Binder mutations against a bacterial polymerase beta nucleotidyltransferase domain-containing protein

Target sequence: MILRDKDKQVLTLLFSSINSPIEVIAYGSRVNNTAHEGSDLDLVIRTKNHEPISLSIYSNLVEKIRQSNIPFLVELRDWNTLPTSFHKQIEKNCTIIYSNIN

Starting minibinder sequence: NSRRAREEAVKKAFFILLLLGRDVDRARVQIEKVAAREGVSRGALEKIIKETKPAVAKSNREYRRKVARRRARAATGQESAAAQ

This is the structural model for those sequences.
């Protein structure tokens, strides 16, 4: 996966502020070797039981990501807004960038 | 809470539903239920829906501009100044 260490550190810090069980999964060009340093970062967040994420948690994450120094677009989606067929596609070729699930 | 506060809460919820990538028709169904629960009239809800779509687009354009500025500064070696 193509991702600068300092950008990963920023994202990890933001996600670590969430106390409920979540994981954040990267997919798309940065995972399948078609990306460069300026490519979008496609992320999906999912809860332990795949329930919808709290809108207040999502809003806060997006706000902090957008206020960060990250010099490429970061797209954060909720697992539950994606079609089920896309879930299988993501799971086939993805990288977990953050998890606090045991 | 006041009528204005309830309308703003519904507007904010719809903004977030659109931002996370929910299909507009599904977001509309969800927000109709929220609006009914909050006592927001159908007329006020239709205004919120009409106003919120362009507001999300504007927010996304502003984000893209901010990223473009950060990228330009990174290319010149001035990354630390792009935090704002």
């Amino acid at each position: 996966m193509i991702l600068r260490d300092k950008d990963k550190q920023v994202l990890t810090l933001l996600f670590s502020s969430i106390n409920s069980p979540i994981e954040v999964i990267a997919y798309g060009s940065r995972v399948n070797n078609t990306a460069h340093e300026g490519s979008d970062l496609d992320l999906v967040i999912r809860t332990k039981n795949h329930e919808p994420i709290s809108l207040s948690i999502y809003s806060n994450l997006v706000e902090k990501i957008r206020q960060s120094n990250i010099p490429f677009l970061v797209e954060l989606r909720d697992w539950n807004t994606l079609p089920t067929s896309f879930h299988k596609q993501i799971e086939k070729n993805c990288t977990i960038i953050y998890s606090n699930i045991n | 809470n006041s009528r204005r506060a309830r309308e703003e809460a519904v507007k904010k919820a719809f903004f977030i539903l659109l931002l996370l990538g929910r299909d507009v028709d599904r977001a509309r169904v969800q927000i109709e239920k929220v609006a009914a629960r909050e006592g927001v009239s159908r007329g006020a809800l239709e205004k919120i829906i009409k106003e919120t779509k362009p507001a999300v687009a504007k927010s996304n354009r502003e984000y893209r501009r901010k990223v473009a500025r950060r990228r330009a500064r990174a290319a010149t070696g001035q990354e630390s100044a792009a935090a704002q």

All structures and binding outcomes here are computed predictions, not measurements.

Problem: The starting binder is the first reference, meaning the best design so far. What does S59D+V67Q+A83S do to it?

Solution: Computed binding goes down sharply, and the binder cannot be placed reliably. In the reference, Ser59 hydrogen-bonds to target Arg66 and Val67 rests against target Phe72 and Leu73, while Ala83 has no steady partner. Polar glutamine may suit that hydrophobic patch poorly.

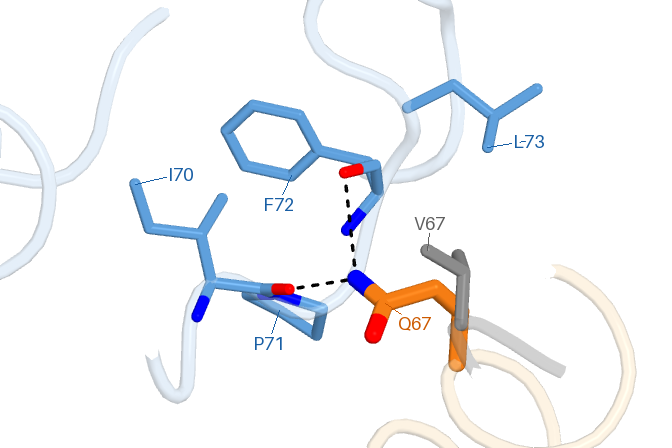
V67Q beside target Pro71, Phe72 and Leu73, with the old side chain gray, the new one orange and target residues blue. The close-ups each come from a single predicted structure, whose polar contacts are dashed; the text follows the consensus of the predictions, so the two can differ.

Problem: How does R71H, in binder helix 3, fare?

Solution: It is predicted to be neutral, so the reference stays. Binder Arg71 only grazes target Gly38, Pro71 and Phe72, and histidine still brushes Pro71, so there seems little to lose.

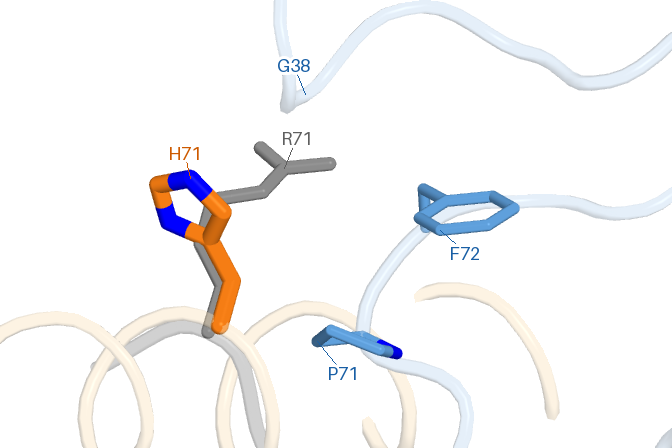
R71H near target Gly38, Pro71 and Phe72.

Problem: What follows from I16T+R22G+Y63R?

Solution: The variant is far less likely to bind, by the model, and has no dependable pose. In the reference, Ile16 touches target Leu55, Tyr58 and Ser59, and Arg22 touches target Thr81. Binder Tyr63 lies against target Arg66 and Leu73 and hydrogen-bonds to the Val74 backbone; an arginine there might be repelled by Arg66.

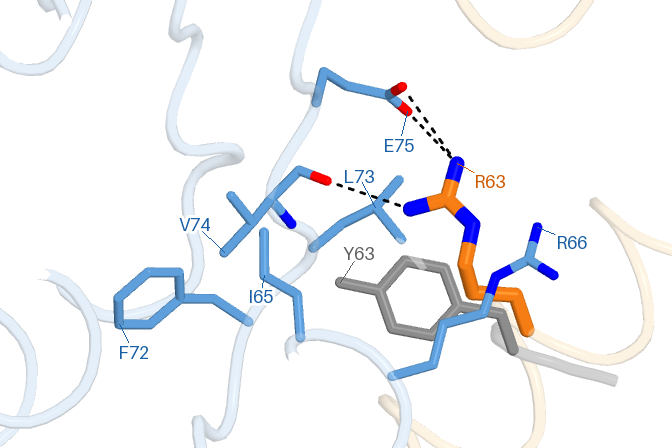
Y63R near target Arg66, Leu73 and Val74.

Problem: What is the effect of G21R+Y63F+R70Q?

Solution: This step is predicted to be highly deleterious, leaving no credible complex. Phenylalanine lacks the hydrogen-bonding hydroxyl of binder Tyr63, and the new Arg21 could bring positive charge near target Arg77. Binder Arg70, which bonds to the target backbone at Arg66, Ser68 and Ile70, is also replaced, so the cause is uncertain.

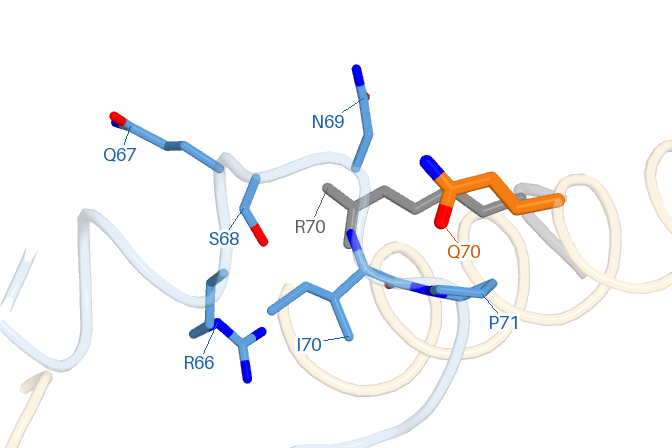
R70Q beside target Arg66 through Pro71.

Problem: How does K12E+I16T+L20Y, all in binder helix 1, compare?

Solution: Computed binding is about level, and the reference stands. The binder shifts: Tyr20 meets target Glu75 and Leu76 instead of Tyr58 and Thr81, Thr16 keeps only target Tyr58, and Glu12 has no steady partner. A new salt bridge from binder Arg22 to target Glu75 may offset the losses.

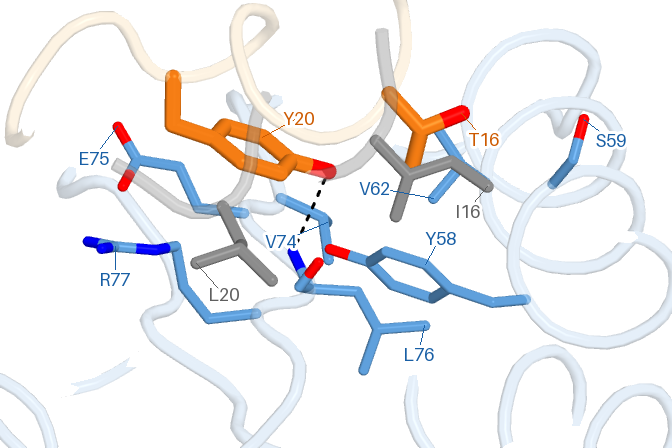
L20Y+I16T near target Tyr58, Glu75 and Leu76, with the old binder overlaid on the new pose.

Problem: What does A74V, in binder helix 3, do?

Solution: It is predicted to improve binding and joins the reference. Alanine makes no lasting contact, whereas valine reaches target Pro71, and binder Arg71 settles there too. The larger hydrophobic side chain probably covers the proline ring better.

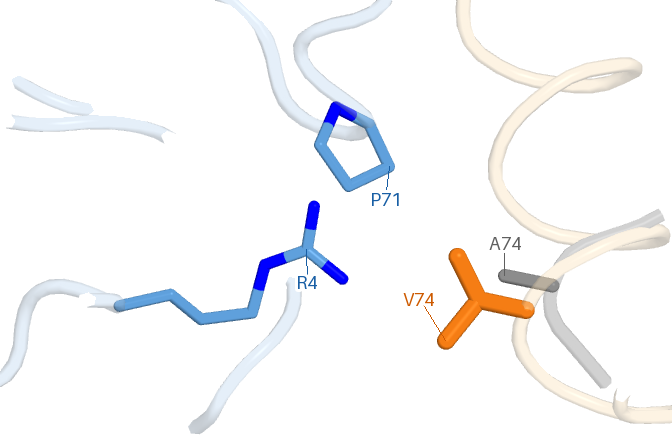
A74V with target Arg4 and Pro71.

Problem: What happens with L20F+N60E+E79S?

Solution: The step is predicted to impair binding and is dropped. Binder Phe20 spreads onto target Leu55, Arg77 and Asp78, and Glu60 turns a hydrogen bond with target Arg66 into a salt bridge. However, the binder's tail loses the salt bridges from Glu79 to target Arg4 and Lys6, which may outweigh those additions.

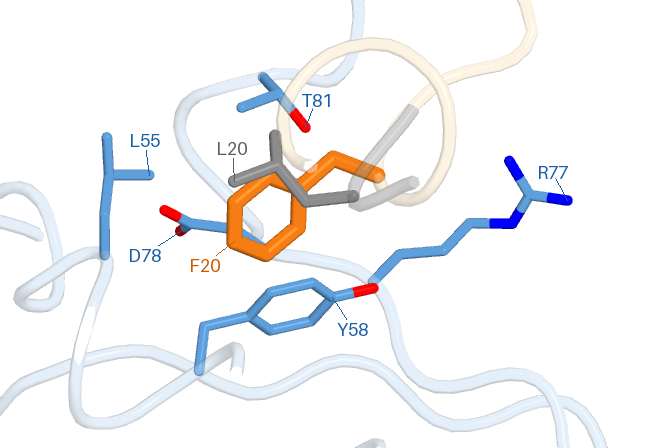
L20F among target Leu55, Tyr58, Arg77, Asp78 and Thr81.

Problem: How does I16T+K53I+S80P fare?

Solution: Computed binding goes up, and all three mutations enter the reference. Binder Thr16 touches target Leu55, Tyr58 and Ser59 just as isoleucine does, Ile53 stays off the interface, and Pro80, like serine, only skims target Asn69. The contacts do not explain the gain.

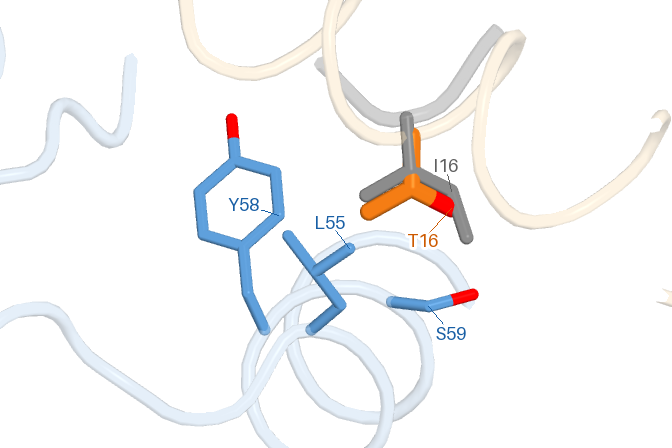
I16T against target Leu55, Tyr58 and Ser59.

Problem: What comes of R70T+P80N+Q84I?

Solution: It is predicted to be harmless but is not carried forward. Binder Thr70 gives up arginine's hydrogen bonds to the target backbone yet stays against target Asn69 and Pro71, suggesting those bonds are dispensable here. Neither new tail residue engages the target.

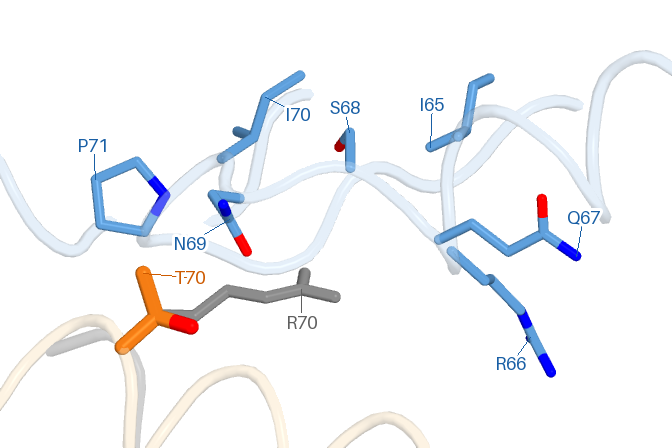
R70T near target Arg66, Asn69 and Pro71.

Problem: What does T16H+L20S+R70F do?

Solution: Computed binding falls steeply, and the binder moves. Its His16 keeps only target Ser59, Ser20 lets go of target Tyr58 and Thr81, and Phe70 lies against target Glu37, Gly38, Pro71 and Phe72. Lost hydrophobic packing along helix 1 plausibly contributes.

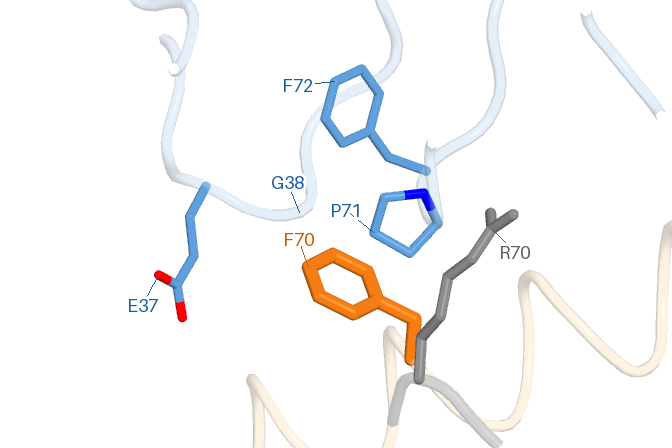
R70F near target Glu37, Gly38, Pro71 and Phe72, with the old binder overlaid on the new pose.

Problem: What is the effect of Y63M, in binder helix 3?

Solution: This mutation alone is predicted to be very harmful. Methionine still touches target Arg66 but loses the contact with Leu73 and the hydrogen bond to the Val74 backbone. Tyrosine's ring and hydroxyl appear to anchor the binder on this target strand.

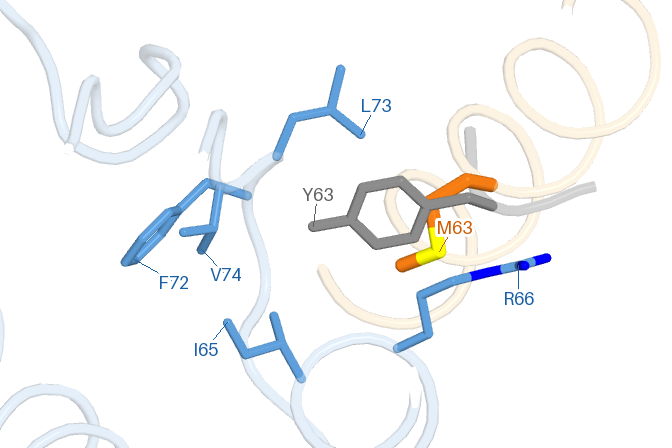
Y63M beside target Arg66, Leu73 and Val74.

Problem: How does L19V+R71L+A83L compare?

Solution: It is less likely to bind, by the model. Binder Val19 keeps target Val62 but loses the backbone hydrogen bond to target Tyr58, and Leu71 leaves target Pro71. A new contact between binder Leu83 and target Val10 apparently fails to compensate.

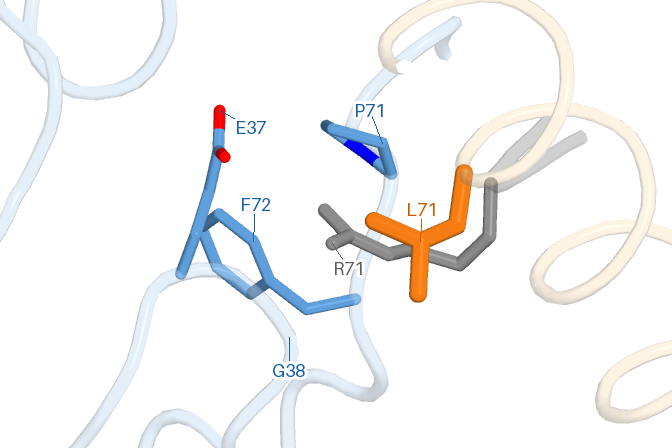
R71L near target Gly38 and Pro71.

Problem: What follows from R64W+R70S+E79D?

Solution: The step is predicted to impair binding greatly. Binder Trp64 retains target Leu73, but Ser70 keeps only target Pro71, and the shifted helix 1 leaves target Leu55. Binder Asp79 forms neither of glutamate's salt bridges despite its equal charge, perhaps because it is shorter.

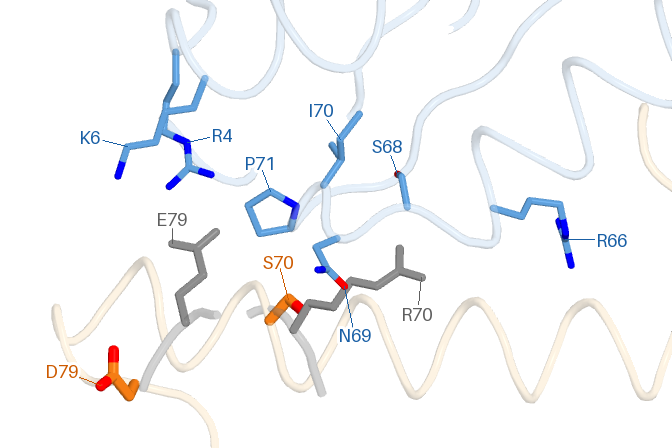
R70S+E79D with target Arg4, Lys6, Asn69 and Pro71.

Problem: What happens with L20H+V67K+R71T?

Solution: Binding becomes far less likely, by the model, and no trustworthy pose emerges. Binder Leu20 and Val67 both give way to more polar residues, and Arg71, which leans on target Pro71, is shortened. Burying lysine's charge against target Phe72 and Leu73 would probably be costly.

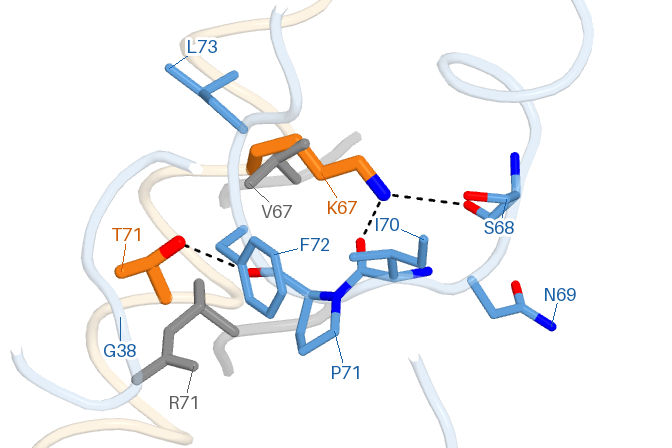
V67K+R71T near target Pro71, Phe72 and Leu73.

Problem: How does L20E+R70H+E79D fare?

Solution: It is predicted to be strongly deleterious. Binder Glu20 puts negative charge beside target Asp78, His70 lacks arginine's backbone bonds, and Asp79 loses target Arg4 and Lys6. Binder Arg71 and Val74 also come off target Pro71, so several losses may add up.

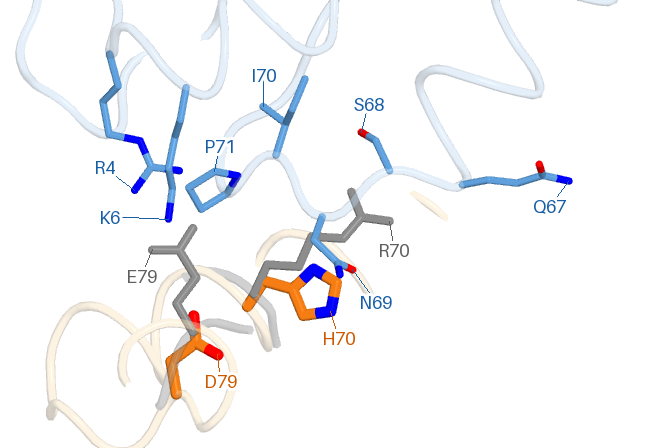
R70H+E79D with target Arg4, Lys6, Asn69 and Pro71.

Problem: What does L19H+L20A+E79H do?

Solution: Computed binding drops a long way. Binder Ala20 gains backbone hydrogen bonds to target Tyr58, Asp78 and Thr81, but His19 loses target Val62 and His79 makes no salt bridges. The added bonds seem not to replace the lost packing and charge pairing.

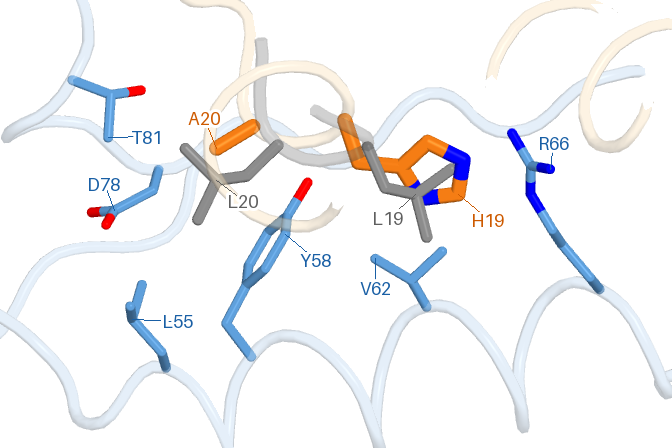
L19H+L20A near target Tyr58, Val62, Asp78 and Thr81.

Problem: What comes of N60Q+R70H+E79V?

Solution: This step is predicted to be severely harmful. Binder Gln60 hardly reaches target Arg66, His70 holds only target Pro71, and uncharged Val79 cannot form salt bridges. The binder also shifts, pulling helix 1 off target Leu55, which suggests a broadly loosened interface.

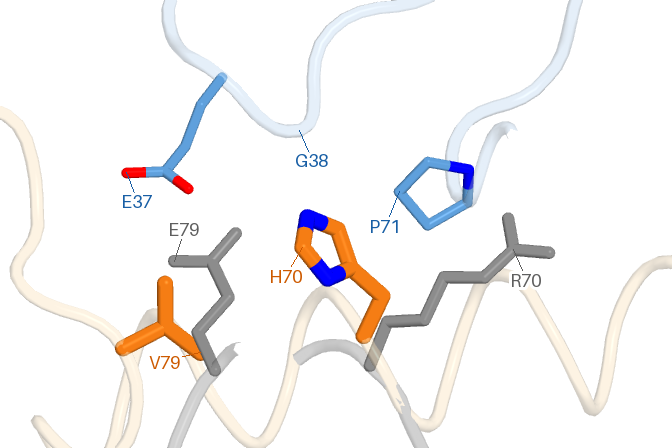
R70H+E79V near target Glu37, Gly38 and Pro71, with the old binder overlaid on the new pose.

Problem: What is the effect of G21Y+N60E+A81S?

Solution: It is predicted to be beneficial and becomes the reference. Binder Tyr21 reaches target Thr81, which glycine does not, while Ser81 stays free. Binder Glu60 replaces asparagine's hydrogen bond to target Arg66 with a salt bridge, and binder Arg22 pairs with target Glu75, though close to the target's positive Arg77. Added packing and charge pairing may both help, but no single mutation can be credited.

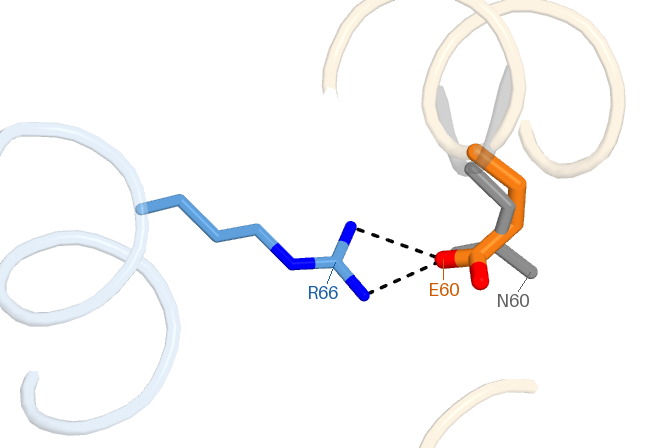
N60E beside target Arg66.

The best design carries I16T+G21Y+K53I+N60E+A74V+S80P+A81S and is far more likely to bind than the start, by the model.

Its sequence: NSRRAREEAVKKAFFTLLLLYRDVDRARVQIEKVAAREGVSRGALEKIIKETIPAVAKSEREYRRKVARRRARVATGQEPSAAQ

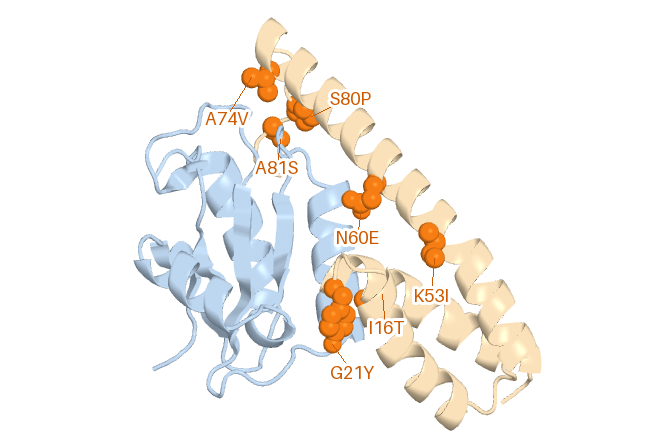
The whole final complex, with the target pale blue, the binder pale orange and side chains that differ from the start as orange spheres.

Against this target, the predictions favor a binder whose helix 3 covers target Pro71, Phe72 and Leu73. The clearest evidence, from single mutations, supports binder Tyr63, which both packs and hydrogen-bonds, and Val74. Combined mutations suggest keeping binder Val67 hydrophobic and placing glutamate at 79, facing target Arg4 and Lys6, and perhaps at 60, facing target Arg66. Binder position 70 accepts arginine or threonine.

On binder helix 1, the favored arrangement sets Thr16, Leu17, Leu19, Leu20 and Tyr21 along target Leu55, Tyr58, Ser59 and Thr81. The predictions argue against replacing binder Tyr63 and, less directly, against polar residues at 67, small or acidic residues or histidine at 20, and swapping Glu79 even for aspartate.